# Reading a Nanobody Interface on ThiS, One Round at a Time

The target is the thiamine biosynthesis protein ThiS from Polyangiaceae, a small sulfur-carrier protein; the chain shown may be one domain of it. The binder is a nanobody of 120 residues. Both are numbered sequentially along the chains below, not by an antibody scheme.

Target sequence: MVVIELYGVARLRAGHDHVEVEASSLGEAIQALGARCPALSPHVVEGPRLSPSYLVAVNGRHLTADPDTPLAEGDVVVLLSADAGG

Starting nanobody: EVQLVESGGGLVQPGGSLRLSCTTSTSLSSINRIGWYRQAPGKQRELVASIIDTGSTHYADSMKGRFTISRDNARNTVFLEMNNLTTEDTAVYYCNAATVRGEQLLGMYWGQGTQVTVSS

This is the structural model for those sequences.
Amino acid sequence: MVVIELYGVARLRAGHDHVEVEASSLGEAIQALGARCPALSPHVVEGPRLSPSYLVAVNGRHLTADPDTPLAEGDVVVLLSADAGG
Amino acid sequence: EVQLVESGGGLVQPGGSLRLSCTTSTSLSSINRIGWYRQAPGKQRELVASIIDTGSTHYADSMKGRFTISRDNARNTVFLEMNNLTTEDTAVYYCNAATVRGEQLLGMYWGQGTQVTVSS
Repeated sequence: MVVIELYGVARLRAGHDHVEVEASSLGEAIQALGARCPALSPHVVEGPRLSPSYLVAVNGRHLTADPDTPLAEGDVVVLLSADAGG
Repeated sequence: EVQLVESGGGLVQPGGSLRLSCTTSTSLSSINRIGWYRQAPGKQRELVASIIDTGSTHYADSMKGRFTISRDNARNTVFLEMNNLTTEDTAVYYCNAATVRGEQLLGMYWGQGTQVTVSS
């Protein structure tokens, strides 16, 4: 299982502070997130891709939006806004 | 800036227990996420447990039922209670903190780590 932590608008739209999904890549995780939380589409997620305004941090590592990013069991994906930059 | 200090590591026999502490330099209520990670020699750092600002917790599957994460805001401390330890739990344990504003990451901070050694 992979945990997706949500903050801000994504948390409000989803109605959850986190969601657990089965995934081995970021794209799979994002697709499962959209299926679990339809209100996130298309503003936050669309299929296996994040909207351009969003990035993730995986296990405290560098920010990415690449759907091919490998994920392992127990990873935590933190969904963050890209547009504030800092 | 957030500084994190881990403590409570040491040598323990298999089947034993330890309680790790992560003390923060700022109010714990201003920190949106605290995670415990570990790194054994020759392995990548892996998540052990996390707790977020709403109080929700998450545990890696191999830690479920054995480890408990909790927070004490009055002492600015997050705890990791580890029970029924095995030699495979031997690692340096790190505390990690994240602060956000809305959805924007403001900072990500790591402690120096505390060694846990499980050996008969």

The starting nanobody sits on the target with all three CDRs. In CDR1, R33 forms a salt bridge with the target's E5. In CDR2, D53 pairs with the target's R11, T54 and S56 hydrogen-bond to its D17, I52 lies against E5 and D17, and H58 touches V3. In CDR3, E103 is the busiest residue: it hydrogen-bonds to the target's Y54 and to the backbone of V9 and A10, while its own backbone pairs with that of S81. Nearby, V100 and L105 cover the target's L80, and Q104 reaches A84.

Each round tests one or more mutations on the best design so far, the incumbent. Structures and verdicts alike are computed from modelled interfaces, and nothing here was measured.

## Round 1: D53S/G102T/E103R

This round changed D53 in CDR2 and G102 and E103 in CDR3. Together the mutations were predicted to be damaging, so the starting design remained the incumbent. D53 had paired with the target's R11, E103 had held its hydrogen-bond network, and G102 had only grazed Y7 and G8. The variant's own placement was too uncertain to read new contacts. Swapping an acid for a base at 103 probably sacrificed some of that network, but the three effects cannot be separated.

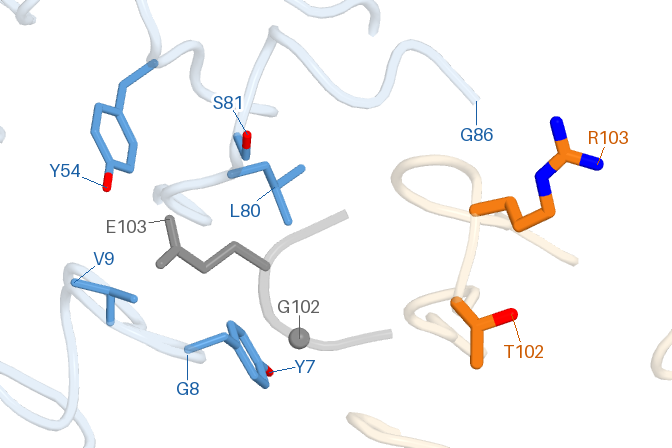
Binder mutations E103R and G102T near target residues Y7, V9, Y54 and S81, with the old side chains in gray, the new ones in orange and the target in blue. In every panel, a dashed line is a polar contact in that particular model; the description keeps to bonds found in a majority of the models.

## Round 2: I52R

Here a single CDR2 residue, I52, became arginine. The modelled interface deteriorated, and the incumbent stayed. I52 had rested against the target's E5 and D17. Both are acidic, so charge alone might have favored arginine. No dependable pose shows where R52 went, and the known contacts do not explain the loss.

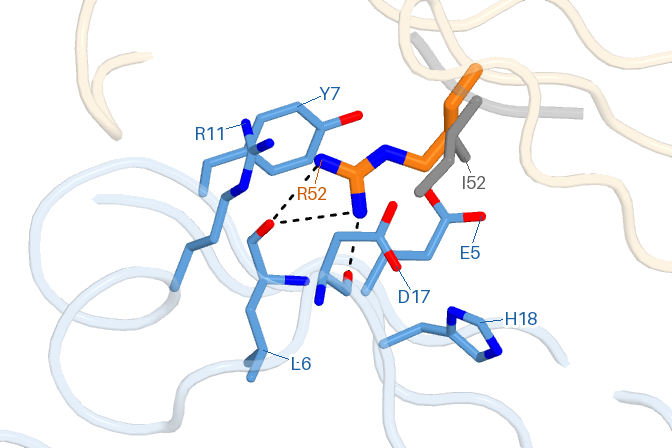
Binder mutation I52R, drawn with target residues E5, R11, D17 and H18.

## Round 3: V100A/G102F/Q104R

Three CDR3 positions changed at once. Computed binding went down, and the starting design was kept again. V100 had covered the target's Y7 and L80, while the side chain of Q104 had hydrogen-bonded to the backbone of A84. G102 had made only marginal contact. The new contacts could not be resolved. Alanine is smaller than valine and may have covered Y7 and L80 less well, though the other two mutations could equally be responsible.

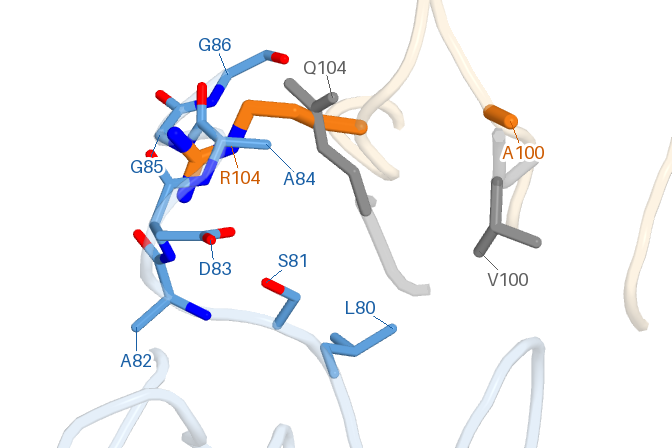
Binder mutations Q104R and V100A, drawn with target residues L80, D83 and A84.

## Round 4: A98L

A98, near the start of CDR3, became leucine. This mutation was expected to enhance affinity by a large margin, and the variant became the new incumbent. A98 had made no lasting contact with the target, whereas L98 lay against L80. A larger hydrophobic side chain beside a hydrophobic target residue is a plausible reason. Elsewhere, the binder's R45 now touched the target's R61, and the backbone of L105 paired with that of S81.

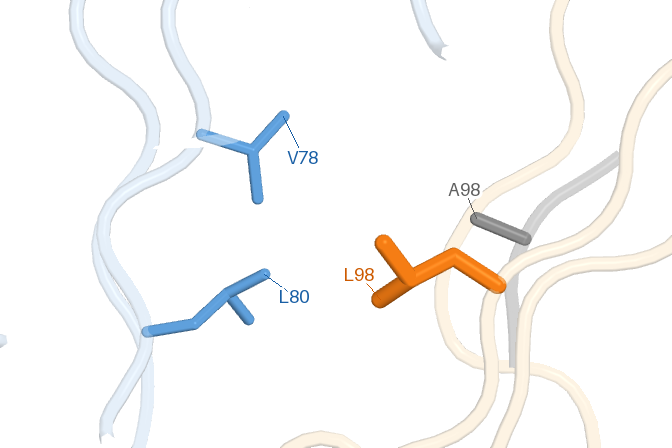
Binder mutation A98L, drawn with target residues V78 and L80.

## Round 5: D53E/L98W/L105N

One CDR2 and two CDR3 residues were altered. The combination was predicted to be severely damaging, and the A98L design stayed in place. It touched D53's salt bridge to the target's R11, L98's contact with L80, and L105's contacts with L63 and L80. The variant could not be placed reliably. Polar asparagine is a poor match for the hydrophobic pair L63 and L80, which may have contributed, but no single mutation can be blamed.

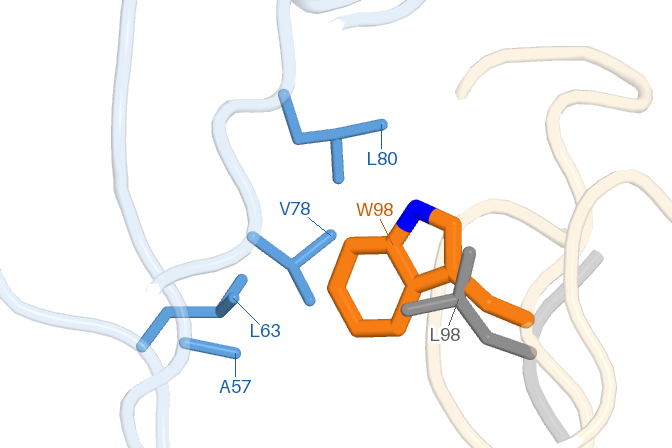
Binder mutation L98W, drawn with target residues A57, L63, V78 and L80.

## Round 6: H58F/L98N/G102S

This set covered H58 in CDR2 and L98 and G102 in CDR3. Computed binding fell sharply, so the incumbent was unchanged. H58 had contacted the target's V3 and V76, L98 had covered L80, and G102 had made slight contact with Y7 and G8. The new contacts remain unknown. Asparagine is polar where leucine had met a hydrophobic neighbor, a possible part of the cost, but the mutations arrived together.

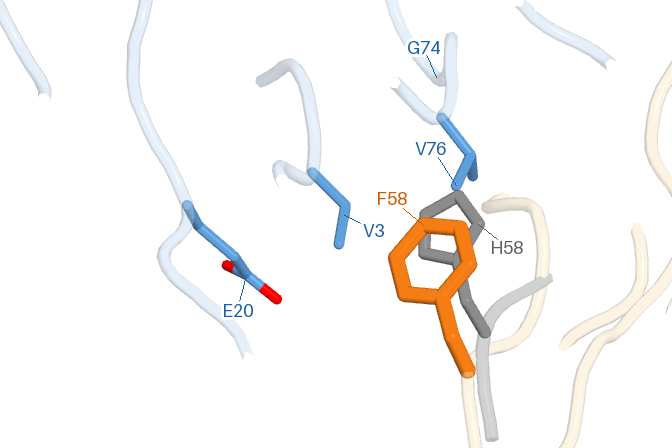
Binder mutation H58F, drawn with target residues V3, E20, G74 and V76.

## Round 7: L105F

L105 in CDR3 was replaced by phenylalanine. The change was predicted to be tolerated, with computed binding about level, and the incumbent was retained. F105 kept everything L105 had: contact with the target's L63 and L80, and the backbone hydrogen bond with S81. Both side chains are hydrophobic, which probably explains the near tie. Elsewhere, the binder's R45 moved away from the target's R61, losing both a contact and a nearby like charge.

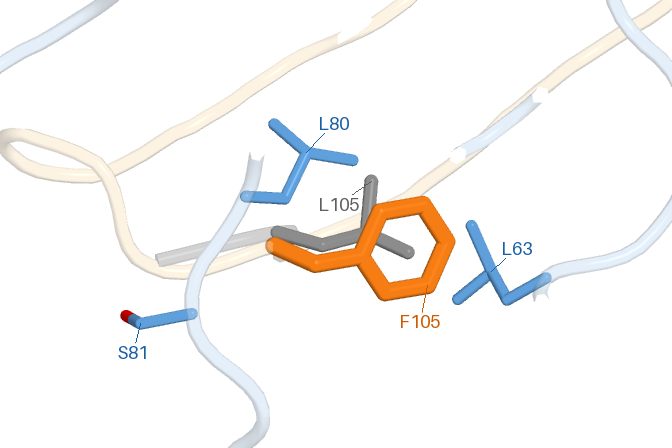
Binder mutation L105F, drawn with target residues L63, L80 and S81.

## Round 8: T57I/L98D/T99I

T57 in CDR2 changed along with the neighbors L98 and T99 in CDR3. The modelled interface deteriorated greatly, and the A98L design held its place. Neither threonine had made a lasting contact with the target, whereas L98 had rested on L80. No trustworthy pose shows the replacements. Putting a charged aspartate beside hydrophobic L80 is a likely contributor, though the two isoleucines cannot be excluded.

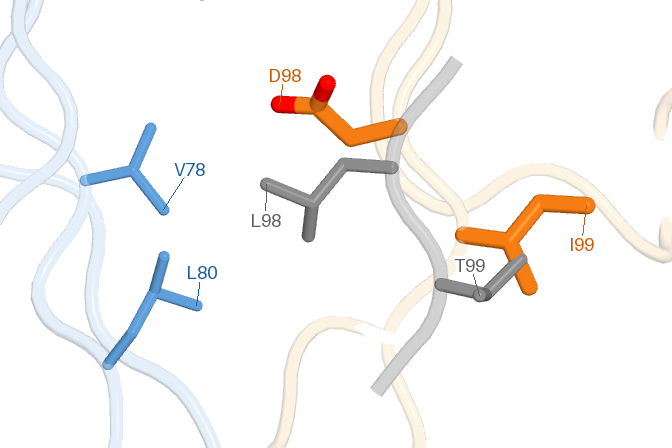
Binder mutations L98D and T99I, drawn with target residues V78 and L80.

## Round 9: R33H/I52T/H58R

One CDR1 and two CDR2 residues were exchanged. The set was expected to reduce affinity strongly, and the incumbent carried on. R33 had formed a salt bridge with the target's E5 and touched V78, I52 had contacted D17, and H58 had touched V3 and V76. The variant's contacts could not be established. Histidine is a weaker base than arginine, so the pairing with E5 may have suffered, but this was not tested alone.

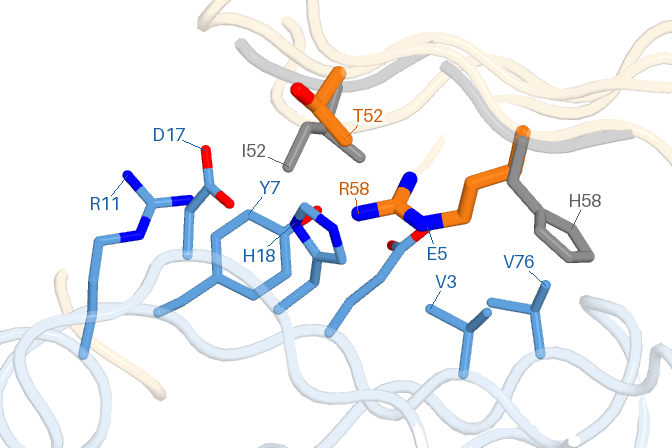
Binder mutations H58R and I52T, drawn with target residues V3, E5, D17 and V76.

## Round 10: H58I/G102I/E103V

The mutations fell at H58 in CDR2 and at G102 and E103 in CDR3. Together they were predicted to be damaging, so the incumbent stood. This time the pose was readable, and the binder had shifted. I58 touched the target's V3 and H18, and I102 gained contact with A84 and G86. V103, however, had no lasting contact, and E103's hydrogen bonds were gone. Valine's side chain cannot form them, a probable part of the loss.

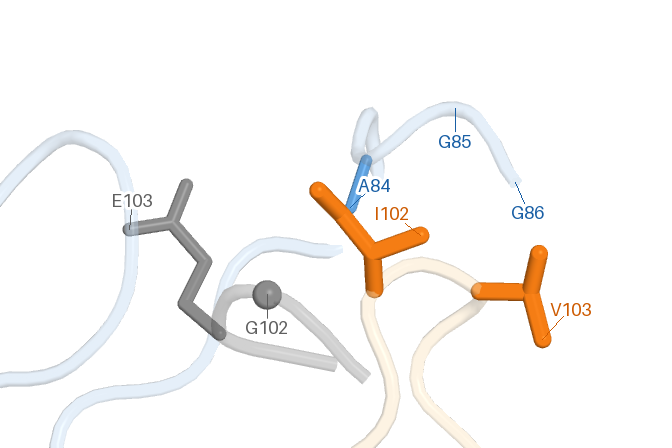
Binder mutations E103V and G102I, drawn with target residues A84, G85 and G86.

## Round 11: E103D

E103 was shortened to aspartate, keeping its negative charge. Computed binding hardly moved, and the incumbent was kept. D103 retained the hydrogen bond to the target's Y54 and the backbone pairing with S81. It lost the side-chain hydrogen bonds to the backbone of V9 and A10. The preserved acid may account for the tolerance, even with a shorter reach.

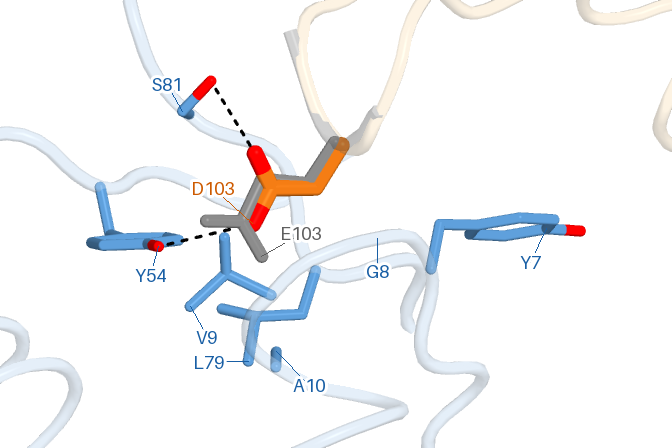
Binder mutation E103D, drawn with target residues Y7, V9, A10, Y54 and S81.

## Round 12: S50K/D53S/Q104L

Two CDR2 residues and one in CDR3 changed. The combination was predicted to be very damaging, and the incumbent remained. K50 gained a salt bridge with the target's E5, which S50 had only brushed, and L104 kept the contacts Q104 had with D83 and A84. Against that, S53 lost the salt bridge to R11, since serine carries no charge. The binder's R33 also lost its contacts with E5 and V78. The new lysine pairing evidently did not offset the whole.

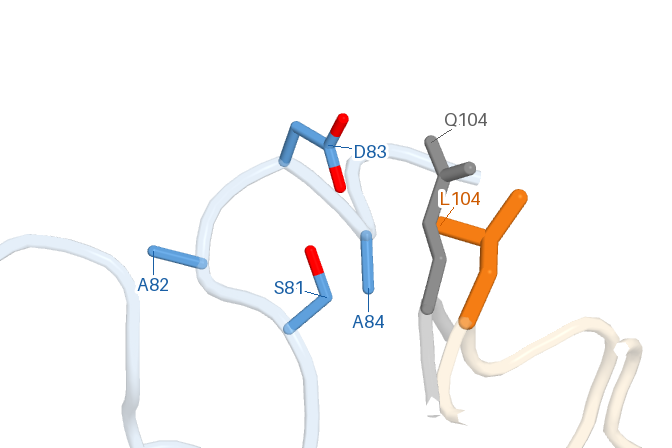
Binder mutation Q104L, drawn with target residues S81, A82, D83 and A84.

## Round 13: D53S

D53 in CDR2 became serine, with nothing else altered. Computed binding went down by a wide margin, and the incumbent was untouched. D53 had held the target's R11 in a salt bridge, while S53 made no lasting contact. Losing the negative charge is the likeliest reason. The neighboring T54 also lost its contact with D17, and H58 its contact with V76.

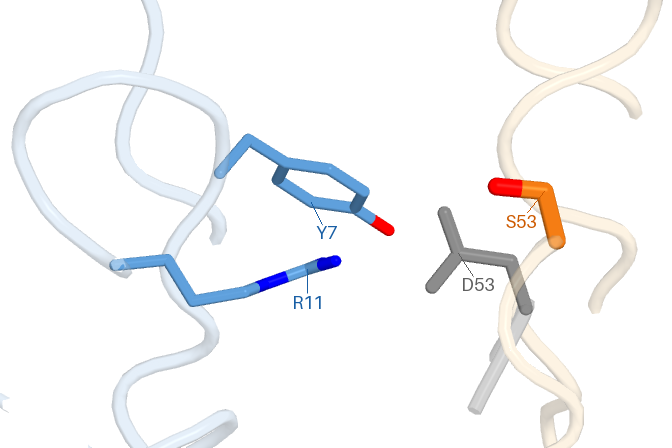
Binder mutation D53S, drawn with target residues Y7 and R11.

## Round 14: L98F

L98 in CDR3 was exchanged for phenylalanine. The modelled interface deteriorated, leaving the incumbent as it was. Counterintuitively, F98 touched more of the target, reaching A57, G60, V78 and L80 where L98 had touched only L80. Meanwhile V100 lost its contact with Y7, and L105 its backbone hydrogen bond with S81. The bulkier ring may have disturbed its CDR3 neighbors.

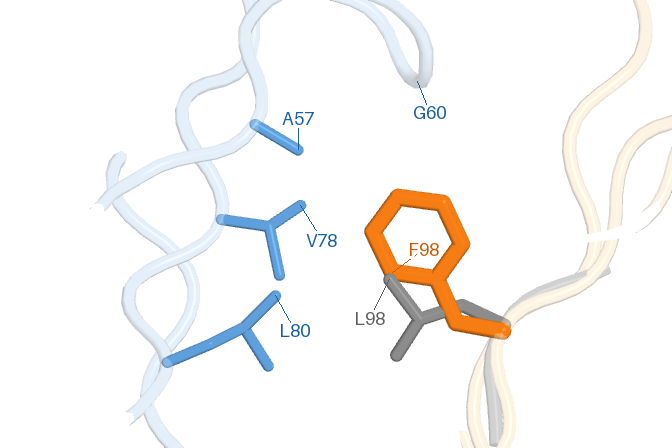
Binder mutation L98F, drawn with target residues A57, G60, V78 and L80.

## Round 15: N32H/R33L/L98G

Two CDR1 residues and L98 in CDR3 were replaced. Affinity was expected to fall heavily, and the incumbent persisted. N32 had contacted the target's Y7, R33 had paired with E5, and L98 had covered L80. The variant's pose was unreliable. Leucine cannot form a salt bridge and glycine has no side chain to cover L80; either loss could matter, but their shares are unknown.

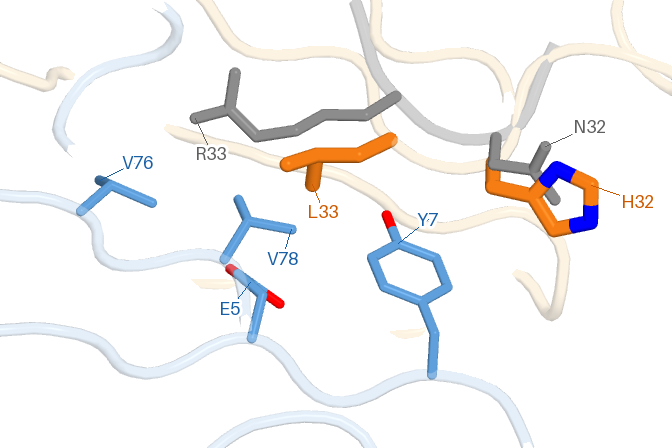
Binder mutations R33L and N32H, drawn with target residues E5, Y7, V76 and V78.

## Round 16: I52L/H58Y/V100L

Two CDR2 residues and one in CDR3 changed together. The set was predicted to be advantageous, and this variant became the new incumbent. L52 reached the target's E5, D17 and H18, where I52 had touched only D17. Y58 contacted V3, E5 and H18 and added a hydrogen bond to E5. L100 covered L80 as well as Y7. These broader contacts plausibly explain the gain, though not which mutation mattered most. Some contacts were lost, including the binder's Y37 hydrogen bond to the backbone of G60.

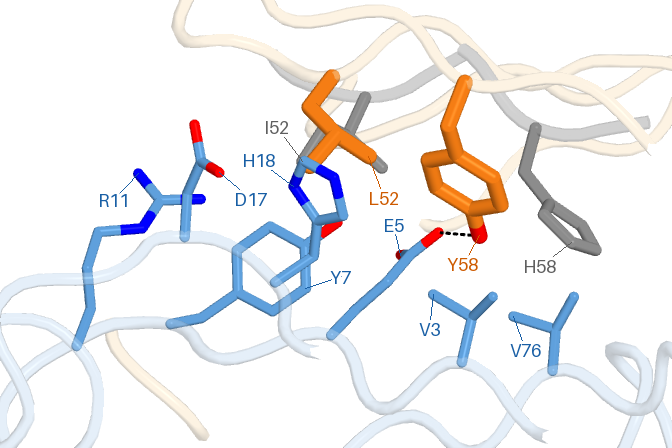
Binder mutations H58Y and I52L, drawn with target residues V3, E5, D17 and H18.

## Round 17: T54V/N96S/L105R

The mutations covered T54 in CDR2 and N96 and L105 in CDR3. Computed binding dropped steeply, and the incumbent stayed. T54 had hydrogen-bonded to the target's D17, L105 had lain against L63 and L80, and N96 had met G60 only lightly. The new contacts could not be read. A charged arginine beside L63 and L80 is a likely problem, but valine's loss of T54's hydroxyl may also count.

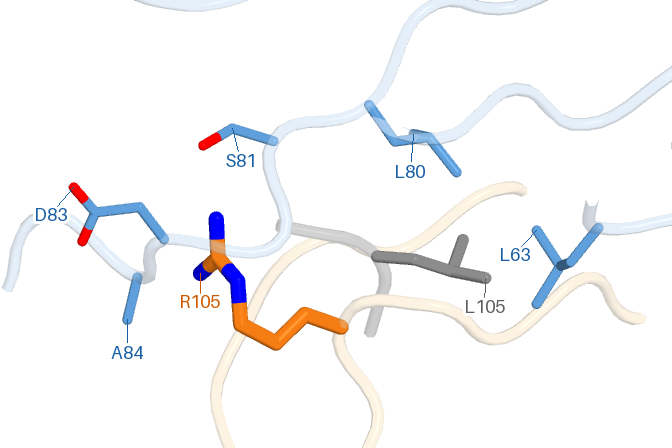
Binder mutation L105R, drawn with target residues L63, L80, S81, D83 and A84.

## The Final Design and What This Target Wants

The overall best is the round 16 design, carrying I52L/H58Y/A98L/V100L. Its computed binding is far above the starting point.

Final nanobody: EVQLVESGGGLVQPGGSLRLSCTTSTSLSSINRIGWYRQAPGKQRELVASILDTGSTYYADSMKGRFTISRDNARNTVFLEMNNLTTEDTAVYYCNALTLRGEQLLGMYWGQGTQVTVSS

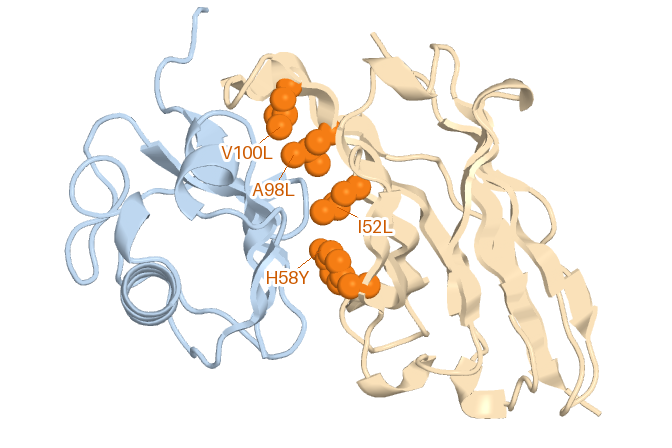
The whole final complex, with the target in pale blue, the binder in pale orange and the side chains that differ from the start as orange spheres.

The predictions favor a binder that matches two kinds of surface. At the charged patch, position 53 should stay aspartate to pair with the target's R11; its loss alone was predicted to be very costly. R33 pairs with E5, and T54 and S56 bond to D17. Keeping them is sensible, although R33 and T54 were only changed alongside other residues, and S56 never was. Position 103 wants an acid: aspartate was tolerated, while arginine and valine appeared only in losing combinations.

Around the target's L80, the predictions favor hydrophobic side chains of the right size. Leucine at 98 brought a large gain by itself, and phenylalanine there was worse despite touching more. Position 105 accepted leucine or phenylalanine; asparagine and arginine there belonged to combinations that fared far worse. Leucine at 100 and 52 and tyrosine at 58 improved the design as a set, so their individual value is unproven. Arginine at 52 was unfavorable alone.

What to avoid, then, is removing the charge at 53, placing polar or charged groups against L63 and L80, and assuming that more contact means better predicted binding.